# Designing a nanobody against plastocyanin

Target, plastocyanin from Rhodobacterales: MFTRRNLLKTALMLPALSFLRPSAAEAAEHKVRMQSMRFSPVTLTIKAGDSVVFENRGPMEHTATAKDKSWDTGNLRKGKSATITFPNKGTFKYDCRWHSAMQGTIIVE

Starting nanobody, numbered sequentially along the chain: QLQLVESGGGLVQAGGSMRLSCAASRNTDGYYMGWHRQAPGKQRELVAKIYRGFTVYADSVKGRFTISRDNTKNTVYLQMNSLKVEDTAVYYCAANEVGSDYYYWGQGTQVTVSS

Backbone model:
């Protein structure tokens, strides 16, 4: 029969497991420029939890508005920006509310 | 018919923190909920808004302010950290139903950041 000392030695292995905790991935920030009636890049792939800065570099007012309406920058005048955080995976087609030919896609993996 | 009541404003030193709350009079599922602010002599500007976990922040506050929402309490929060004197403004809670241009506004709460 094994002694109680063997059970205590087995319990001492718990501190080693605490060092195997995975580190959290750092969220990234991406940029989409609105200029010349376009989103650049037109398609952007990001990871869940990342953010996107939509920056209006042109003279006309623009929005970046998800076609399913789940997110929207609101109206951005020349030189203005807004940052959107994407919590979950999905593919989000979006356009400008004022210029329907302006189309883009955010792919969240 | 949707009423919004802000609380938590006041005086704070630069570098400090403050949390604003906005209670809605009924369920706000289907609404963007958010915060706008207006400093003296300036136009009202979006600070942050939230819908189904999507968050939007103005550049001037990103990384310092965090919006969150508790649908069980019909309440939206703005955690403001690393406050600057230029954050001094009246902060308004706003609600906007998705697909609508109509906004419900709270009465506003003053935030004053002293140096």
């Amino acid at each position: 029969m094994f002694t109680r000392r063997n059970l205590l030695k087995t319990a001492l292995m718990l501190p080693a497991l605490s060092f195997l905790r995975p580190s959290a991935a750092e969220a990234a920030e991406h940029k989409v420029r609105m200029q010349s009636m376009r989103f650049s890049p037109v398609t952007l792939t990001i990871k869940a939890g990342d953010s996107v800065v939509f920056e209006n570099r042109g003279p006309m007012e623009h929005t970046a508005t998800a076609k399913d309406k789940s997110w929207d920058t609101g109206n951005l005048r020349k030189g203005k920006s807004a940052t959107i955080t994407f919590p979950n995976k999905g593919t989000f087609k979006y356009d400008c509310r004022w210029h329907s030919a302006m189309q883009g896609t955010i792919i969240v993996e | 018919q949707l009423q919004l009541v802000e609380s938590g404003g006041g005086l704070v030193q630069a570098g400090g923190s403050m949390r604003l709350s906005c209670a809605a009079s009924r369920n706000t599922d289907g609404y963007y909920m958010g915060w706008h602010r207006q400093a003296p002599g300036k136009q009202r500007e979006l600070v942050a808004k939230i819908y189904r976990g999507f968050t939007v922040y103005a550049d001037s506050v990103k990384g310092r302010f965090t919006i969150s929402r508790d649908n069980t309490k019909n309440t939206v929060y703005l955690q403001m950290n690393s406050l600057k004197v230029e954050d001094t403004a009246v902060y308004y809670c706003a609600a906007n139903e998705v697909g609508s241009d109509y906004y419900y506004w709270g009465q506003g709460t003053q935030v004053t950041v002293s140096s």

All structures and binding effects here come from computation, not from experiment.

## CDR2 along the target strand and around S70

Trial 1 makes the substitutions V56S/Y57T in the binder's CDR2. V56 rests against target I84, and Y57 forms a backbone-to-backbone hydrogen bond with target T83. Predicted binding is essentially unchanged, so the starting design remains the parent sequence. T57 keeps the backbone bond and S56 hydrogen-bonds to the backbone of target D72, while binder K49 loses its bond there and binder D59 gains a backbone bond with target S81. These gains and losses may cancel.

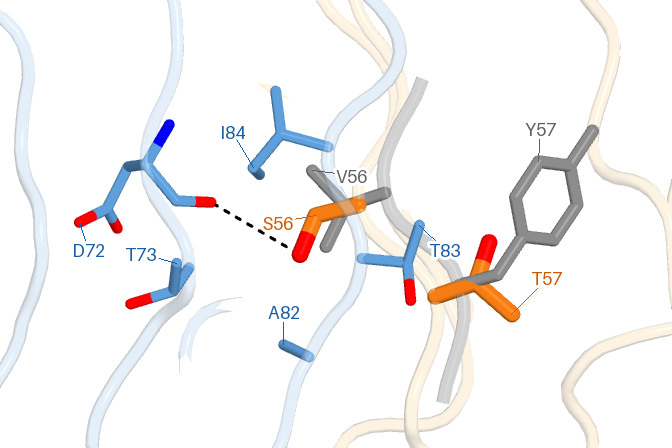
V56S/Y57T near target D72, T83 and I84, with old side chains gray, new ones orange and target residues blue. Throughout, dashed lines are the polar contacts of just the one model drawn; the text counts only contacts that most of the models share.

Trial 2, F54T/Y57Q, changes position 57 again and replaces a ring that lies against target S70, W71, F86, P87 and F92. The pair is predicted to diminish binding and is dropped. The variant cannot be placed reliably on the target. Threonine may be too small or polar for this largely hydrophobic patch, though Q57 could also contribute.

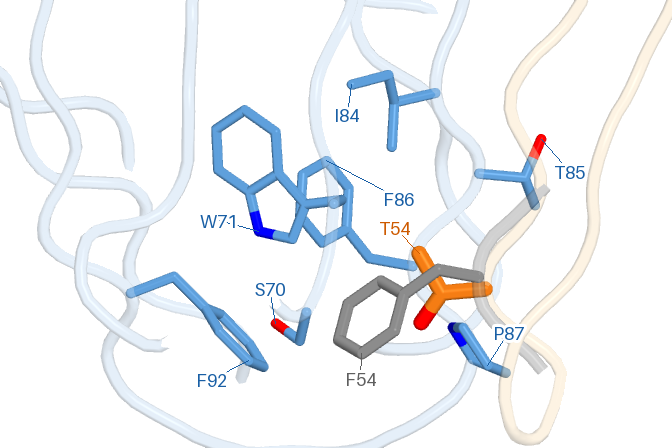
F54T beside target W71, F86, P87 and F92.

In trial 3, Y51I replaces a tyrosine that contacts target S70. This is predicted to destabilize the complex, and the tyrosine stays. No dependable binding geometry emerges, but a flat ring may suit this surface better than a branched side chain.

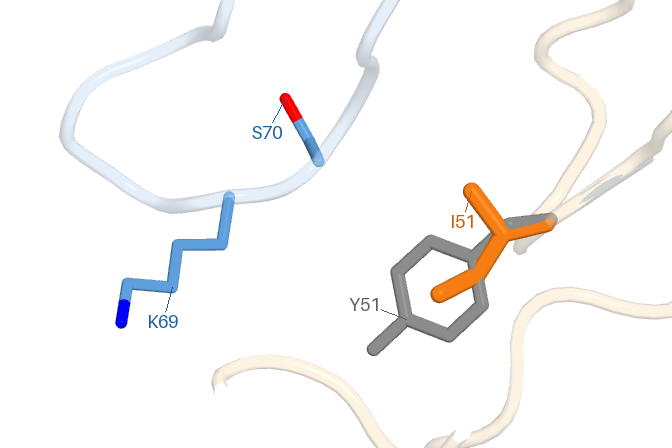
Y51I beside target K69 and S70.

Trial 4, F54A/V98P, removes the ring from the hydrophobic patch and alters a CDR3 valine that touches target K69. It is predicted to diminish binding and is set aside. The binding mode becomes uncertain, so lost packing at 54 and a constrained backbone at 98 are both possible causes.

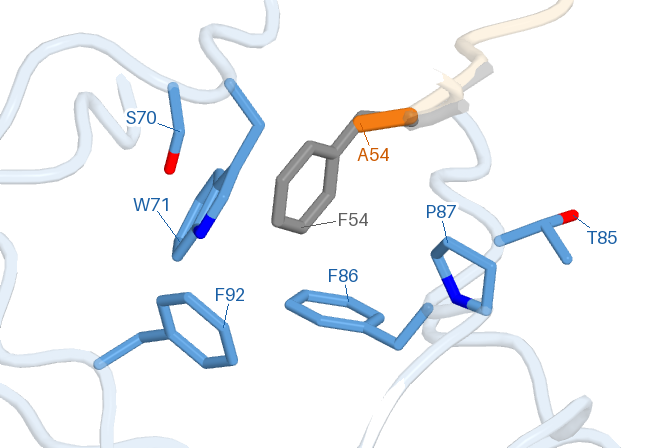
F54A, overlaid on the earlier pose, near target W71, F86 and F92.

Trial 5 combines Y51F, at the contact with target S70, and Y57T, at the backbone bond with target T83. Together they are predicted to boost binding greatly, and Y51F/Y57T becomes the parent sequence. Both new residues make the same contacts as the old ones, so the contacts do not explain the gain. Neither substitution can take sole credit.

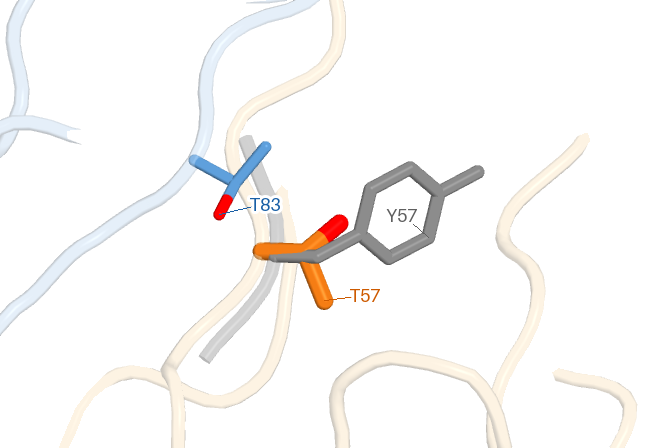
Y57T opposite target T83.

Trial 6, T57Y/V98P, restores tyrosine opposite target T83 and replaces the valine against target K69. The complex is predicted to be strongly destabilized, and the parent sequence stands. Both contacts persist, leaving the cause unclear. A preference for threonine at 57 would fit, as would a penalty for proline in CDR3.

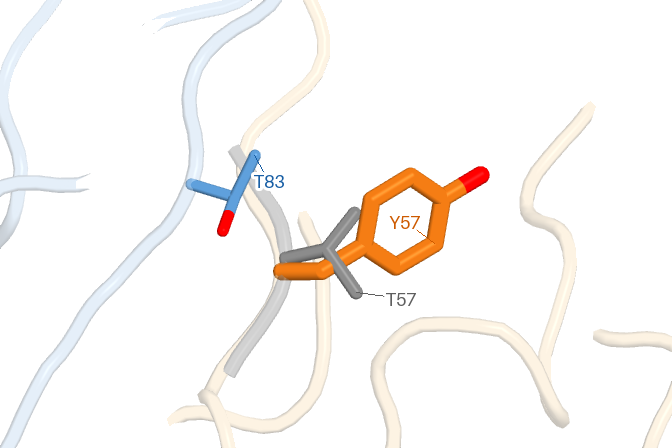
T57Y opposite target T83.

## CDR2 around target T85 and the hydrophobic patch

Trial 7 is T55Y/V56R. Binder T55 hydrogen-bonds to target T85 through both backbone and side chain, and V56 sits against target T73 and I84. The substitutions are predicted to diminish binding sharply and are discarded. No reliable bound arrangement results, perhaps because the larger side chains disturb the pairing of binder and target strands.

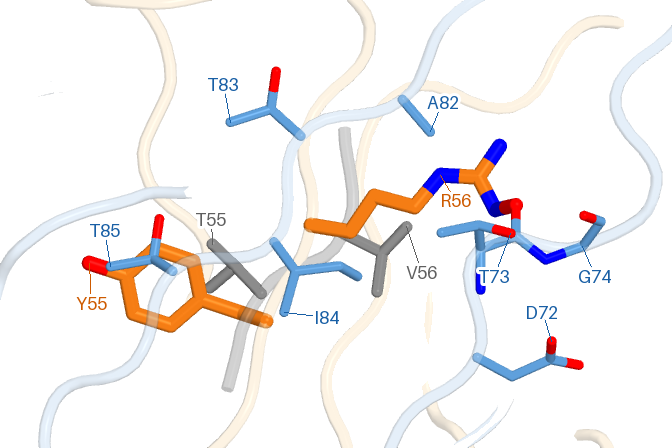
T55Y/V56R near target T73, I84 and T85.

Trial 8 makes F54I alone, exchanging the ring that contacts target S70, W71, F86, P87 and F92. It is predicted to stabilize the complex and joins the parent sequence. I54 touches target W71 and F92, and binder T55 loses its side-chain bond to target T85. These reduced contacts do not account for the improvement. Isoleucine may fit more comfortably while supplying hydrophobic bulk that threonine and alanine lack.

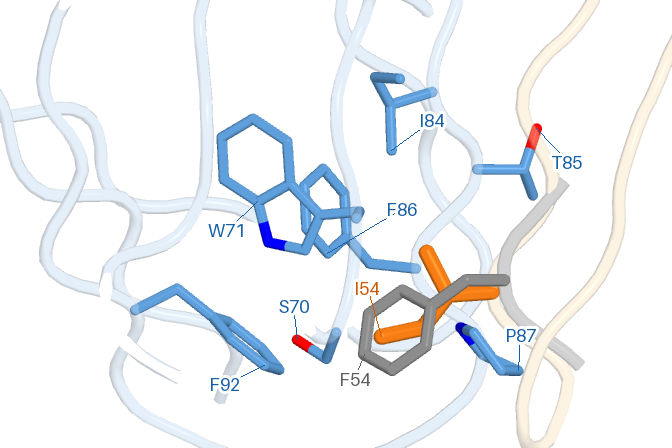
F54I among target W71, F86, P87 and F92.

In trial 9, G53A/V56S alters a glycine that grazes target T85 and P87, along with the valine on target I84. Predicted binding is greatly diminished, and neither substitution is kept. The variant has no trustworthy placement. Since V56S is tolerated in trial 1, suspicion falls on G53A, although the surrounding sequence differs.

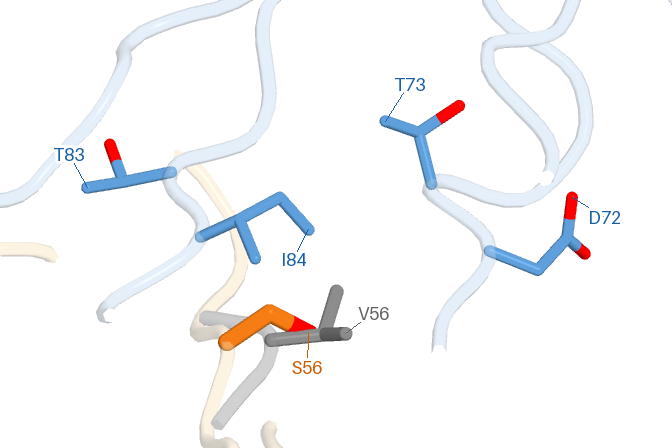
V56S, overlaid on the earlier pose, near target D72, T73 and I84.

Trial 10, T55Y/V98F, changes the backbone partner of target T85 and the valine against target K69. This combination is predicted to destabilize the complex severely and is dropped. Yet Y55 keeps the backbone bond and adds packing against T85, while F98 reaches target D68 as well as K69. The contacts offer no explanation, though the rings may introduce strain.

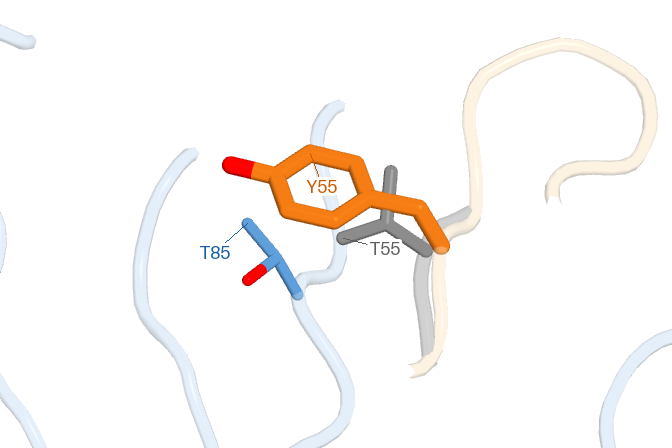
T55Y opposite target T85.

## CDR2 positions 51 to 53

Trial 11, F51Y/V98D, returns a hydroxyl to the ring on target S70 and puts an acid in place of the valine on target K69. It is predicted to diminish binding, so the parent sequence holds. Y51 still meets S70, but D98 only brushes K69 and forms no salt bridge. Binder Y32 and K62 also lose their packing against target S70 and T83, respectively. Looser packing may be responsible, and either substitution could cause it.

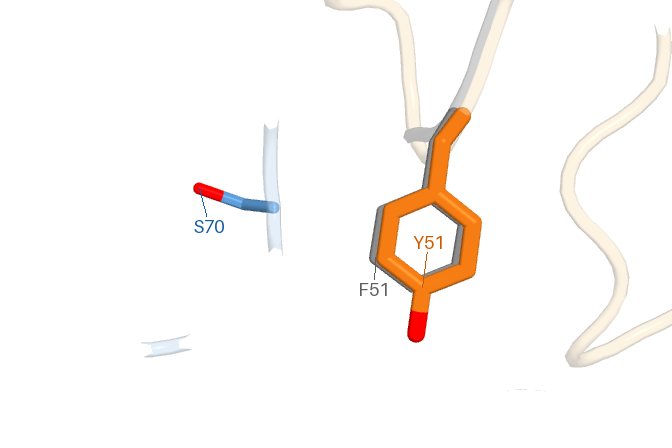
F51Y beside target S70.

Trial 12 introduces G53R where the glycine lightly touches target T85 and P87. The substitution is predicted to destabilize the complex greatly and is not retained. No clear binding mode is found. Together with trial 9, this suggests that the loop needs glycine's small size or its access to unusual backbone angles.

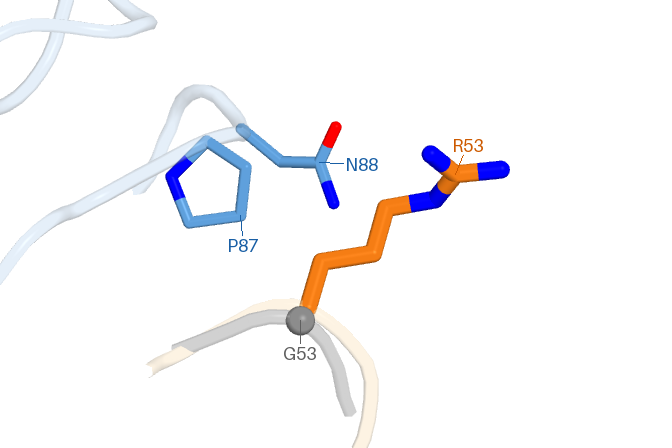
G53R, overlaid on the earlier pose, near target P87 and N88.

In trial 13, R52W replaces an arginine in marginal contact with target P87. Binding is predicted to diminish steeply, and R52 stays. The variant's position on the target is uncertain, and so slight a contact hardly explains the loss. Arginine may support the loop's shape, or tryptophan may distort it.

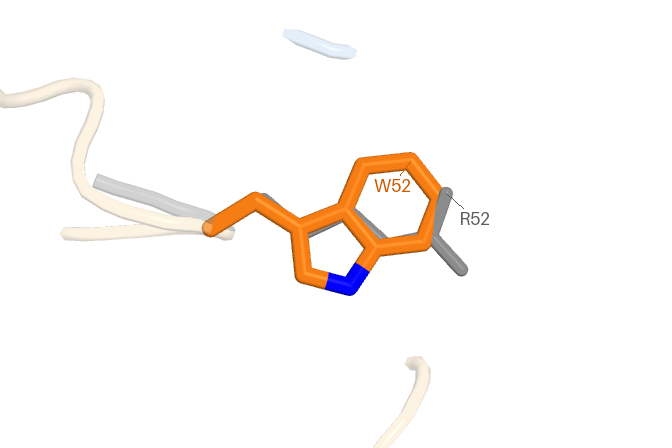
R52W, overlaid on the earlier pose, with no target residue near enough to show.

## CDR1 and the target loop from K69 to D72

Trial 14 is Y32R/K49A. In CDR1, Y32 hydrogen-bonds to the backbone of target K69 and lies against target S70 and W71, while binder K49 bonds to the backbone of target D72. The pair is predicted to boost binding and enters the parent sequence. R32 takes over the bond to D72, and A49 makes no lasting contact. Binder V56 and V98 gain packing against target D72 and S70, respectively, and binder D59 pairs its backbone with target S81. Removing the lysine may free space for the arginine and avoid adjacent positive charges, but neither substitution is tested alone.

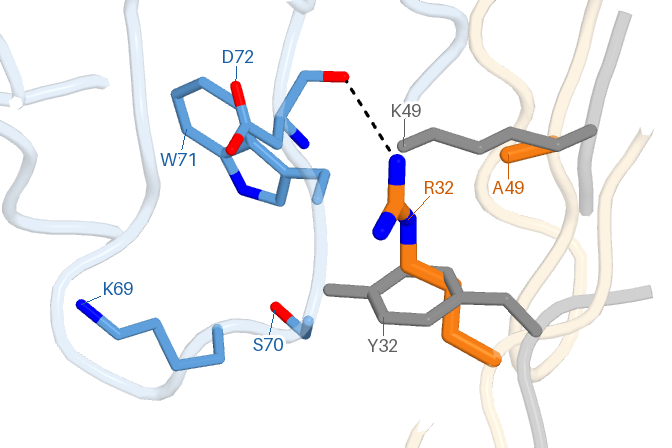
Y32R/K49A beside target K69, S70, W71 and D72.

Trial 15, T57N/S100D, changes the backbone partner of target T83 and a CDR3 serine that skims target K69. The predicted stability of the complex is about the same, and the parent sequence is kept. N57 preserves the backbone bond, D100 has no persistent contact, and binder R32 loses its bond to target D72. Another small polar residue thus seems acceptable at 57.

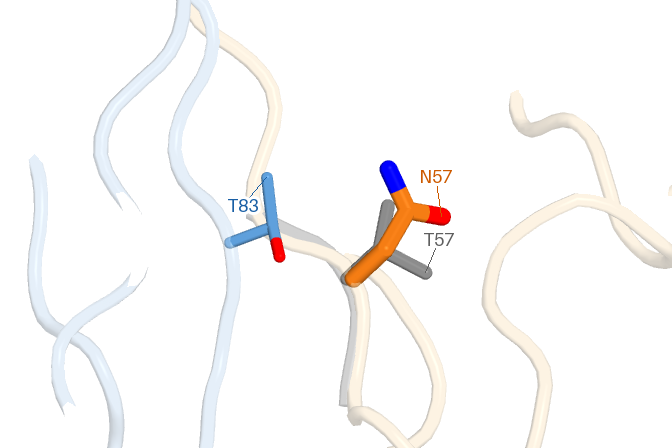
T57N opposite target T83.

Trial 16, R32W/T57Y, places aromatic residues at positions that bond to the backbones of target D72 and T83. It is predicted to destabilize the complex strongly and is discarded. The variant cannot be positioned with confidence. Tryptophan lacks arginine's charge and flexible reach, and tyrosine at 57 also features in the loss in trial 6, so either may contribute.

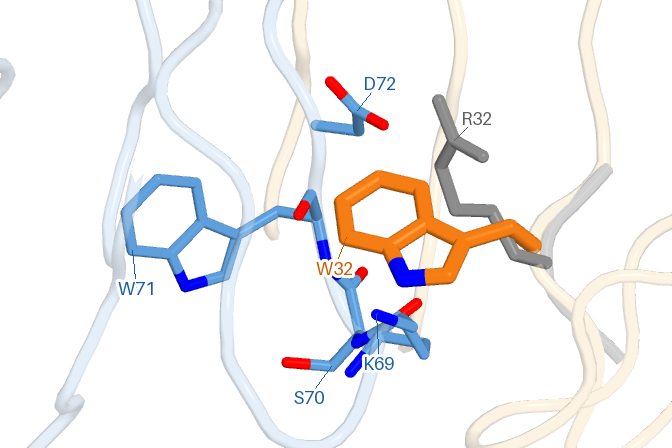
R32W, overlaid on the earlier pose, near target K69, S70, W71 and D72.

## The whole interface

The best design carries Y32R/K49A/Y51F/F54I/Y57T. These substitutions together are predicted to boost binding greatly over the start, and the interface is modelled with confidence.

Final sequence: QLQLVESGGGLVQAGGSMRLSCAASRNTDGYRMGWHRQAPGKQRELVAAIFRGITVTADSVKGRFTISRDNTKNTVYLQMNSLKVEDTAVYYCAANEVGSDYYYWGQGTQVTVSS

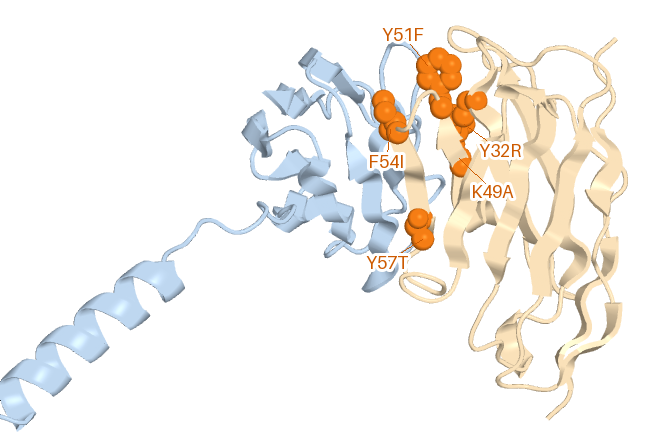
The final complex, with the target pale blue, the binder pale orange and side chains that differ from the start as orange spheres.

The predictions favor a binder that pairs with the target's strand, using the backbones of T55, T57 and D59 against target T85, T83 and S81. Compact residues suit this stretch: threonine at 55, valine at 56, and threonine or perhaps asparagine at 57. Nearby, the favored side chains are nonpolar, with isoleucine at 54 against target W71, P87 and F92, and phenylalanine at 51 against target S70.

Along the target's loop, the models favor arginine at 32, accompanied by alanine at 49, to reach the backbone of target D72. Binder L46 and V98 rest against target T73 and S70, and binder G99 makes a backbone bond with target D68. Salt bridges join binder K62 to target E29 and binder D101 to target R97, though no trial tests them.

The predictions argue against isoleucine at 51, tryptophan at 52 and replacing glycine at 53. With less certainty, because the substitutions come in pairs, they also disfavor alanine or threonine at 54, bulky residues at 55 to 57, tryptophan at 32, and proline, phenylalanine or aspartate at 98.